# Mutating a nanobody against a Tepidimonas nucleotidyltransferase domain

The target is the polymerase beta nucleotidyltransferase domain-containing protein from Tepidimonas.

Target sequence, possibly a single domain of the protein: MTPPQAHPLDEALRTALRDALPEATLAWLHGSATRDALRPDSDLDVAVWLAQPLPAERWLQAAARLGERLGREVDLLDLARAPTVTQFIVLSSGRLLLAQDERDAWRLWARVLRDWQDLQPARRAALRRLATELQEAAA

Starting nanobody, numbered sequentially along the chain: QLQLVESGGGLVQAGGSLRLSCTASGSYNLIGWFRQGPGKEREFVAVIQGIQGLIYYVDSVKGRFTISRDNAKNTLYLQMNSLKSEDTAVYYCAANSVRDPSLLYWGKGTRVTVSS

Computed backbone of the complex, before any changes:
Amino acid sequence: MTPPQAHPLDEALRTALRDALPEATLAWLHGSATRDALRPDSDLDVAVWLAQPLPAERWLQAAARLGERLGREVDLLDLARAPTVTQFIVLSSGRLLLAQDERDAWRLWARVLRDWQDLQPARRAALRRLATELQEAAA
Amino acid sequence: QLQLVESGGGLVQAGGSLRLSCTASGSYNLIGWFRQGPGKEREFVAVIQGIQGLIYYVDSVKGRFTISRDNAKNTLYLQMNSLKSEDTAVYYCAANSVRDPSLLYWGKGTRVTVSS
Repeated sequence: MTPPQAHPLDEALRTALRDALPEATLAWLHGSATRDALRPDSDLDVAVWLAQPLPAERWLQAAARLGERLGREVDLLDLARAPTVTQFIVLSSGRLLLAQDERDAWRLWARVLRDWQDLQPARRAALRRLATELQEAAA
Repeated sequence: QLQLVESGGGLVQAGGSLRLSCTASGSYNLIGWFRQGPGKEREFVAVIQGIQGLIYYVDSVKGRFTISRDNAKNTLYLQMNSLKSEDTAVYYCAANSVRDPSLLYWGKGTRVTVSS
């Protein structure tokens, strides 16, 4: 009887990230790859936490290196520079791949949860007003 | 759409224990407990990230509070031991649904009062 296993893609992703992007202190798999419907040729959405942004050339090289090692395209997201809503979605629905220090993940959760919960009612109302305005303009 | 119903709050003496329950009406990516004490900002207490089951606690409750869930009943628990007066707060269950992960849904809250 085989014991329960970590997802095989996760181990490959961790190894590839350590090689291609050692600057990342946290990393998540997110998007469709976190659901059990992942096709073998689907792109991988990977979010990483970087203390400093990387130059565009280095960033593209990292994504290409990850794709080479994993045999499929990798879409990298610099989570530290992403909007709060994106951070919340990745943290709440993504799969944590790498944490150099789990306390950093705790601090991020605390900040993102606080920030997003305080803005959510106003943001929903604003998005509904915009959708209504776009519908009326199209009429 | 996602409904959350808390129970289990009450009055307890310092050093005592309480167990909070929260039943969710659907699937979620994250679920957890938050609290707001008198004159304080709302803060997370303990969360479970649904896809991996990763658990995070605020430092002030580590070792005293235990979050757990019963997936068959879709119910989240918070076991609170060694309660302190600083734990006095309204405790909220909160979750985001799989269908609309950008929104955090809240229960109505259950009051916990710790008397000295």

All the structures and binding effects described here are computed predictions, and none has been measured.

## L103D

What happens when the nanobody's Leu103 becomes aspartate? The mutation is predicted to be tolerated, with no clear gain or loss. Leucine rests against target Arg124, whereas aspartate forms a hydrogen bond with target Gln120. Next door, the nanobody's Ser102 loses its backbone hydrogen bond to target Trp116, so the changes may roughly cancel. The starting sequence remains the template, the best design so far and the basis for the next candidate.

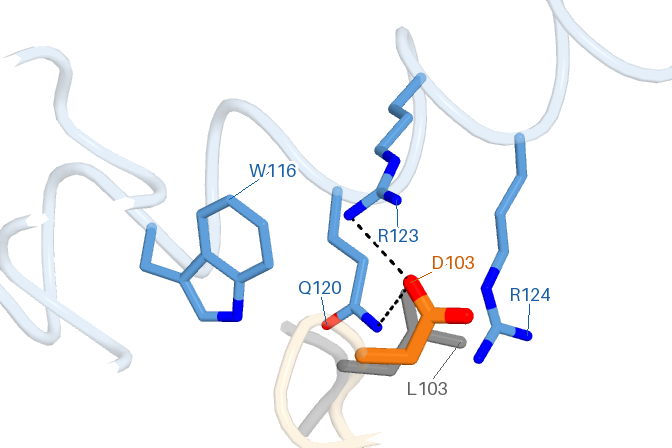
L103D, with the old side chain in gray, the new one in orange, and target Trp116, Gln120, Arg123 and Arg124 in blue. Only one of the repeated predictions is pictured each time, with dashes for its possible hydrogen bonds; the discussion ignores those that don't recur across predictions.

## V47W/Q52V

How does the nanobody fare with a larger side chain at 47 and a smaller one at 52? This pair is predicted to be severely damaging and is dropped. In the template, Val47 touches target Leu113, while Gln52 lies along target Arg95 and Leu96 and hydrogen-bonds to the Leu96 backbone. The candidate cannot be placed reliably on the target. Tryptophan may crowd the interface, and a valine side chain cannot make glutamine's bond, but the two effects cannot be separated here.

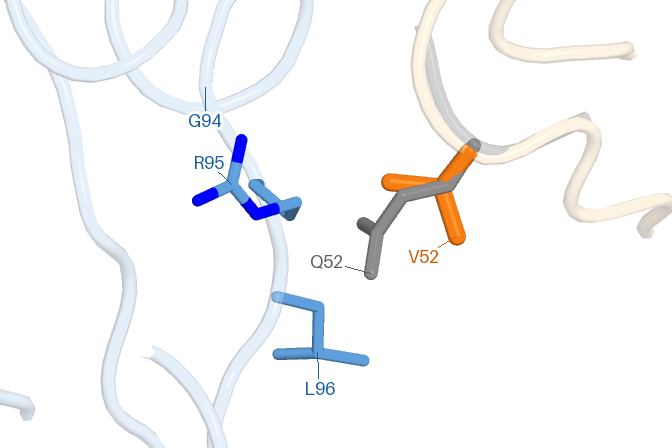
Q52V, with the candidate laid onto the template's pose beside target Gly94, Arg95 and Leu96.

## S102P

What does proline do in place of the nanobody's Ser102? It is predicted to stabilize the complex, and S102P enters the template. The backbone hydrogen bond to target Trp116 survives, and the ring adds a nonpolar contact with Ile89 on a target helix. Proline also restricts backbone motion, so it may help hold this nanobody loop in a shape that fits the target.

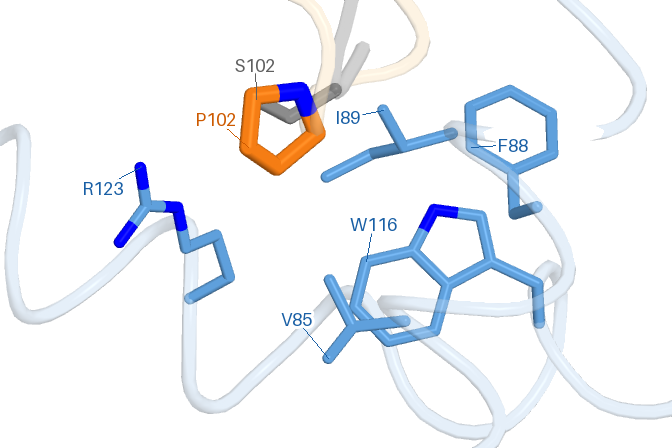
S102P among target Val85, Phe88, Ile89 and Trp116.

## Q49Y

Can tyrosine stand in for the nanobody's Gln49? The swap is predicted to destabilize the complex greatly, so glutamine stays. Gln49 hydrogen-bonds to the target backbone at Leu91, Ser92 and Gly94, and sits against target Ser92 and Trp109. With tyrosine, no dependable binding arrangement emerges. A slender amide can both donate and accept hydrogen bonds, and a bulky ring tipped with a hydroxyl probably cannot reproduce that geometry.

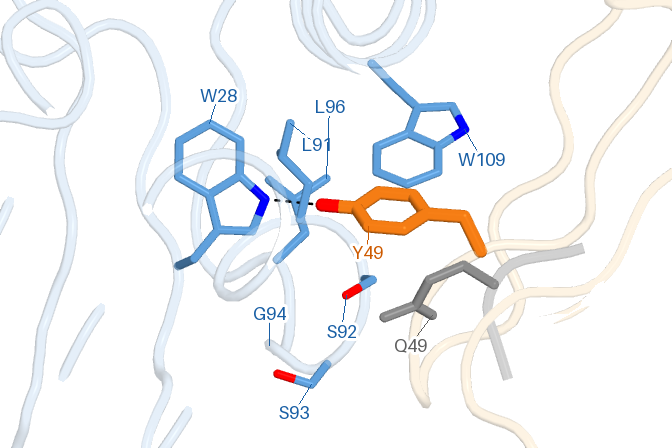
Q49Y beside target Leu91, Ser92, Gly94 and Trp109.

## Q52W/L103Q

What if the nanobody takes tryptophan at 52 and glutamine at 103? The combination is predicted to be highly damaging, and the template is unchanged. Before mutation, Gln52 bonds to the backbone of target Leu96, and Leu103 now meets target Leu127. Afterward, the nanobody's position is too uncertain to read contacts from. Losing the amide at 52 is a plausible cause, although the more polar residue at 103 could contribute.

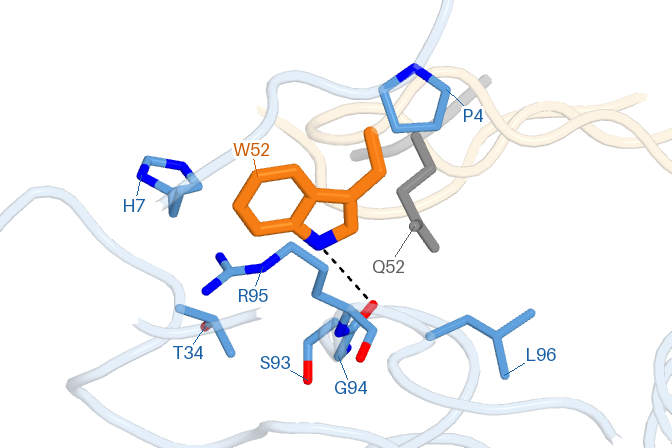
Q52W near target Thr34, Gly94, Arg95 and Leu96.

## N29Y

How does tyrosine compare with the nanobody's Asn29? It is predicted to be advantageous, and N29Y joins S102P in the template. Both side chains lie against target Ser92 and Ser93 at the end of a helix, and the nanobody's Ile51 now reaches target Ser93 as well. Since position 29 keeps the same partners, the benefit may come from a broad ring covering them more fully than a short amide can.

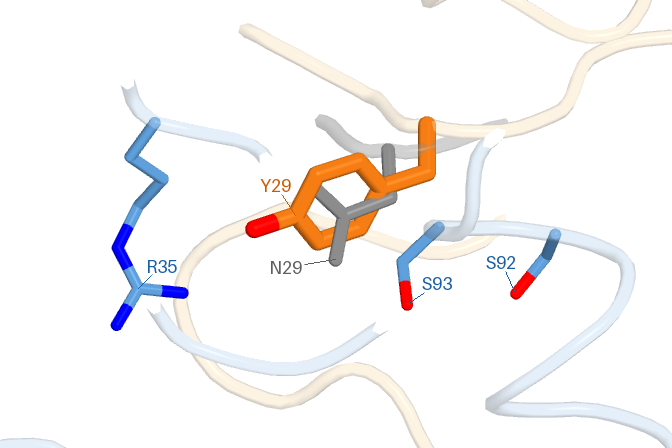
N29Y with target Arg35, Ser92 and Ser93.

## R99D

Does reversing the charge at the nanobody's Arg99 matter? The reversal is predicted to be essentially neutral, and this candidate does not replace the template. Arg99 makes a backbone hydrogen bond to target Gln135, while aspartate has no lasting contact with the target. Neither that bond nor the positive charge appears to contribute much.

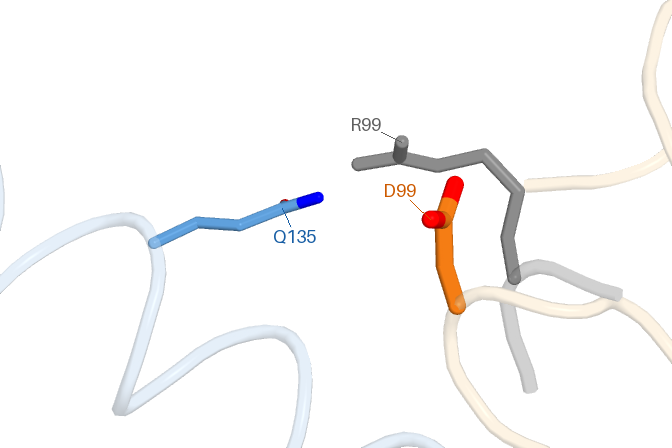
R99D and target Gln135.

## P102F

What comes of exchanging the nanobody's Pro102 for phenylalanine? This mutation is predicted to destabilize the complex, so proline is retained. In the current template, proline touches target Ile89 and Leu130. Phenylalanine keeps the Ile89 contact and the backbone bond to target Trp116, and trades Leu130 for target Leu127, Arg128 and Ala131. The nanobody's Leu54 also picks up target Pro4. These wider contacts do not explain the setback, which may reflect the loss of proline's compact, rigid shape.

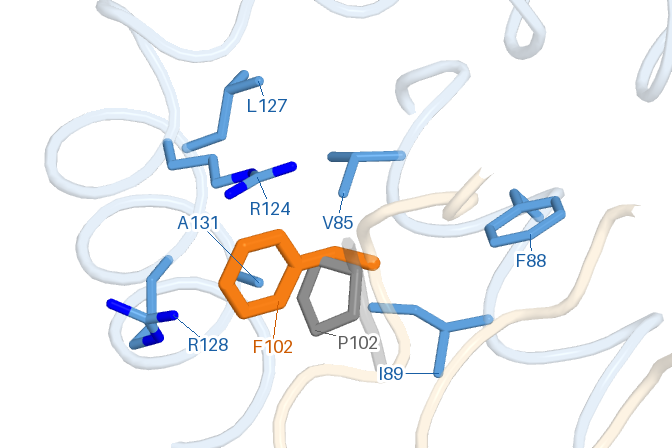
P102F among target Ile89, Leu127, Arg128 and Ala131.

## Y29G

What happens if glycine replaces the nanobody's Tyr29? The change is predicted to be very damaging, and tyrosine stays. Where the ring covers target Ser92 and Ser93, glycine only grazes Ser92. The nanobody's Ile51 also shifts from target Ser93 to Thr34. Together with the asparagine comparison, this suggests that the patch rewards side-chain coverage, though glycine may also loosen the loop.

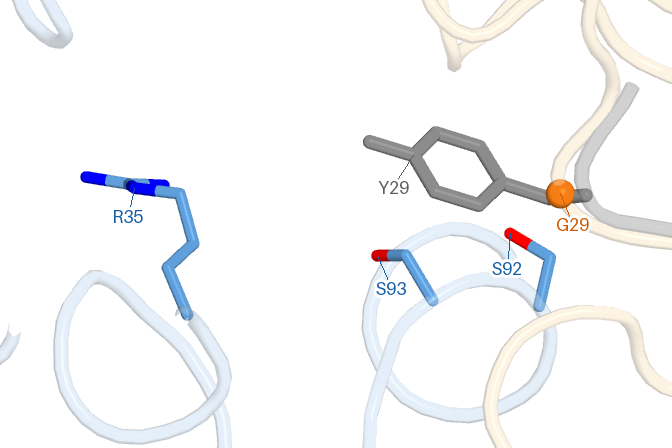
Y29G beside target Arg35, Ser92 and Ser93.

## G50I/R99D

How does the nanobody respond to isoleucine at 50 together with aspartate at 99? The pair is predicted to stabilize the complex, and both mutations enter the template. Neither glycine nor isoleucine at 50 makes a persistent contact with the target. Position 99 again gives up its backbone bond to target Gln135, and the nanobody's Ile51 loses touch with target Ser93, so the contacts do not account for the gain.

R99D alone makes little difference on the same template, which points to G50I, either by itself or in concert with Asp99. A branched residue in place of flexible glycine might steady the nanobody loop that carries Gln49 and Gln52.

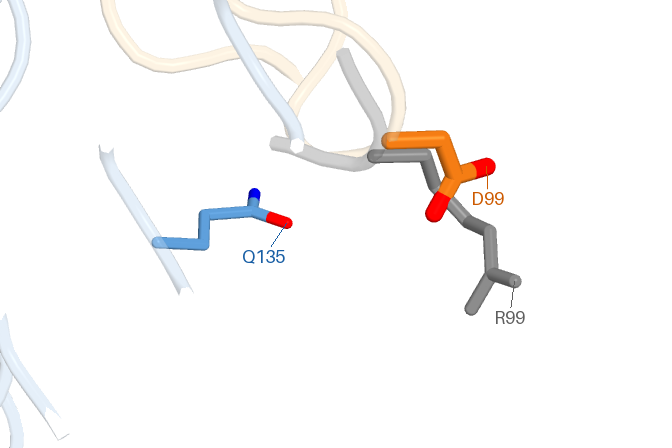
The R99D mutation of G50I/R99D, shown with target Gln135.

## P102L

Can leucine take over from the nanobody's Pro102? It is predicted to be damaging and is not carried forward. Leucine preserves proline's contacts with target Ile89 and Ala131, keeps the backbone bond to target Trp116, and adds target Val85 and Leu130. Elsewhere in the nanobody, Pro101 gains target Ile89 and Leu30 loses target Ser92. As with phenylalanine, a larger hydrophobic residue touches more yet fares worse, supporting the idea that proline's value lies in shaping the loop.

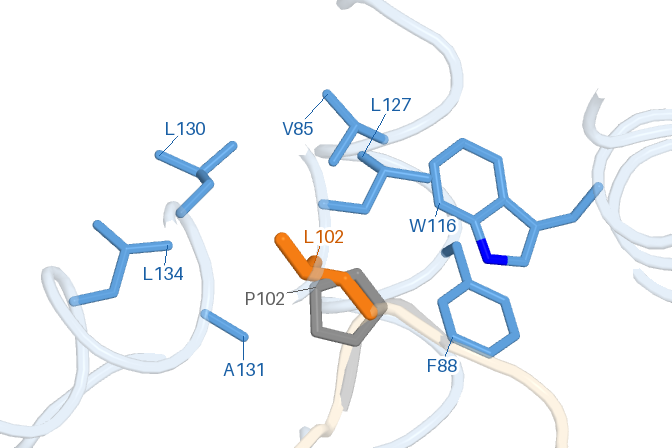
P102L among target Val85, Trp116, Leu130 and Ala131.

## Q52F

What is the effect of phenylalanine at the nanobody's position 52? The mutation is predicted to destabilize the complex sharply, so Gln52 remains. The ring still touches target Arg95 and gains target Thr34 and Gly94, but it loses both the contact with target Leu96 and the hydrogen bond to its backbone. The nanobody's Tyr29 also loses target Ser92, while its Ile51 and Pro102 gain target Ser93 and Val85, respectively.

This candidate isolates position 52 and suggests that the target strand needs a well-placed amide partner. That reading also fits the double mutants carrying valine or tryptophan here.

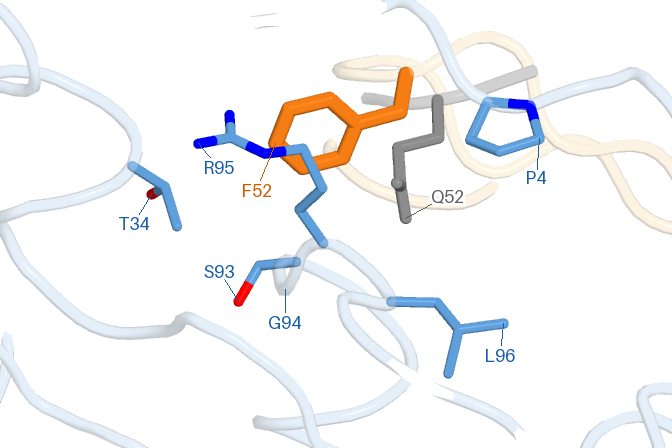
Q52F near target Thr34, Gly94, Arg95 and Leu96.

## L104Y

How does tyrosine do in place of the nanobody's Leu104? It is predicted to be damaging, and the template keeps leucine. Both residues sit against target Phe88 and Trp116, and tyrosine adds a backbone hydrogen bond to target Gln120. The nanobody's Ile51 and Pro102 also gain target Ser93 and Leu127, respectively. The contacts offer no clear reason for the result, though leucine may simply fit the two aromatic rings with less strain.

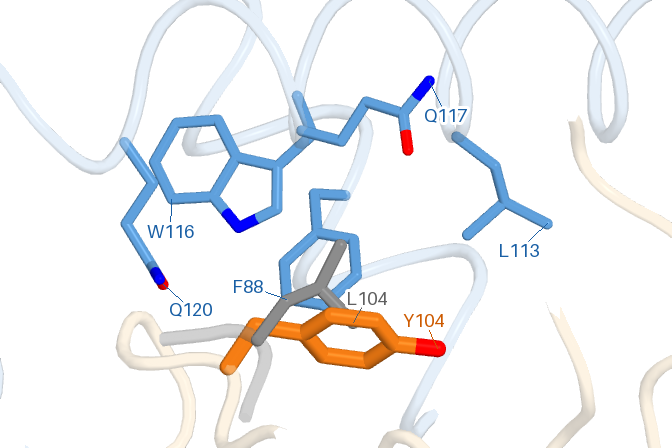
L104Y with target Phe88, Trp116 and Gln120.

## N96H/L103W

What follows from giving the nanobody histidine at 96 and tryptophan at 103? Together they are predicted to destabilize the complex severely, and neither is kept. In the template, Asn96 touches target Phe88 and hydrogen-bonds to target Ser92, while Leu103 leans on target Leu127 and Arg128. The candidate yields no trustworthy model of the complex. Both replacements are larger and might disturb the fit, but neither can be singled out.

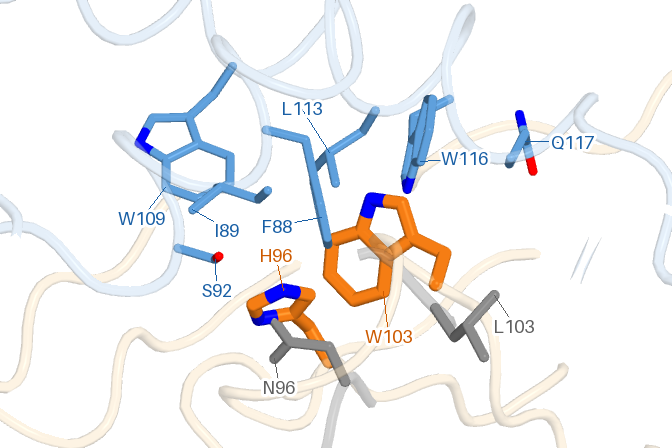
N96H/L103W laid onto the template's pose, with target residues including Phe88, Ile89, Ser92 and Trp116.

## Y56L

Does it matter if the nanobody's Tyr56 becomes leucine? The exchange is predicted to be tolerated but offers no clear advantage, so the template stands. Leucine maintains the contacts with target Trp106 and Trp109 without tyrosine's hydrogen bond to Trp109. The nanobody's Gln49 also loses its bond to the target Ser92 backbone, and its Leu54 loses target Leu96. Hydrophobic contact with the tryptophans therefore seems to be the main job of position 56.

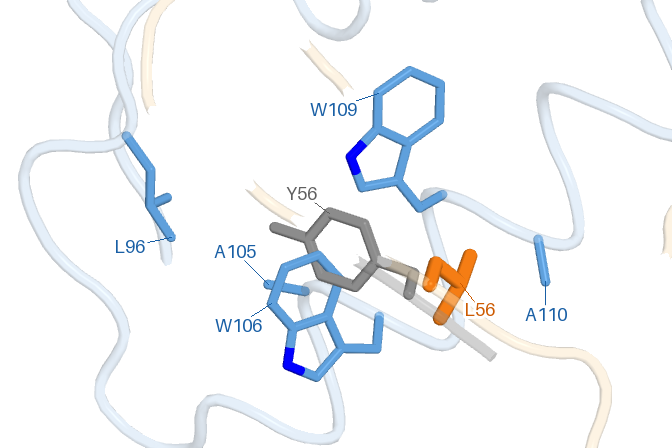
Y56L beside target Leu96, Trp106 and Trp109.

## N96L

What does leucine do in place of the nanobody's Asn96? It is predicted to be strongly damaging, and asparagine is retained. Asn96 combines contact with target Phe88 and a hydrogen bond to target Ser92, whereas the leucine candidate has no well-defined place on the target. Leucine is broadly similar in shape but nonpolar, which suggests that the hydrogen bond matters. The earlier histidine candidate is consistent with a specific need for asparagine, although it carries a second mutation.

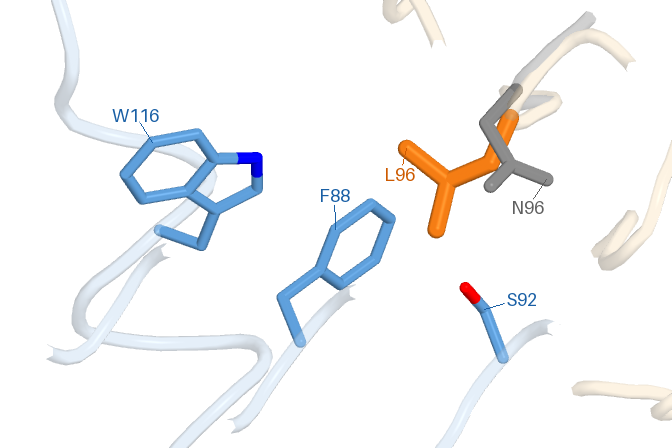
N96L laid onto the template's pose, with target Phe88, Ser92 and Trp116.

## The final design: N29Y/G50I/R99D/S102P

The best design carries these four mutations and is predicted to form a far more stable complex than the starting nanobody, with a confidently modelled interface.

Final sequence: QLQLVESGGGLVQAGGSLRLSCTASGSYYLIGWFRQGPGKEREFVAVIQIIQGLIYYVDSVKGRFTISRDNAKNTLYLQMNSLKSEDTAVYYCAANSVDDPPLLYWGKGTRVTVSS

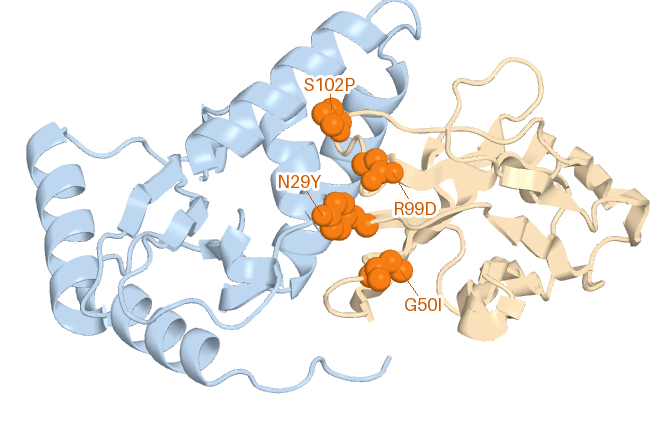
The whole final complex, with the target in pale blue, the nanobody in pale orange and the N29Y/G50I/R99D/S102P side chains as orange spheres.

## What this target wants from a binder

The predictions favor amide side chains facing the target from Leu91 to Leu96, where a helix gives way to a strand. The nanobody's Gln49 and Gln52 bond to the target backbone there, and its Asn96 bonds to target Ser92. Each has an aromatic or nonpolar replacement that is predicted to be severely damaging on its own.

Around these polar anchors, the models favor well-fitted, largely hydrophobic side chains on the nanobody: tyrosine at 29 over target Ser92 and Ser93, proline at 102 beside target Ile89, and leucine at 104 against target Phe88 and Trp116. Either tyrosine or leucine serves at 56, facing target Trp106 and Trp109. Isoleucine at 50, tested only alongside Asp99, appears to help indirectly, and positions 99 and 103 each tolerate aspartate.

In the final model, the nanobody's Phe34, Phe44 and Val47 also gather around target Leu113, and its Asp100 forms a salt bridge with target Arg128, though no single mutation tests these contacts.

The predictions argue against replacing the nanobody's amide anchors, removing its side chain at 29, or adding bulk at 102 and 104, even when the larger residue touches more of the target.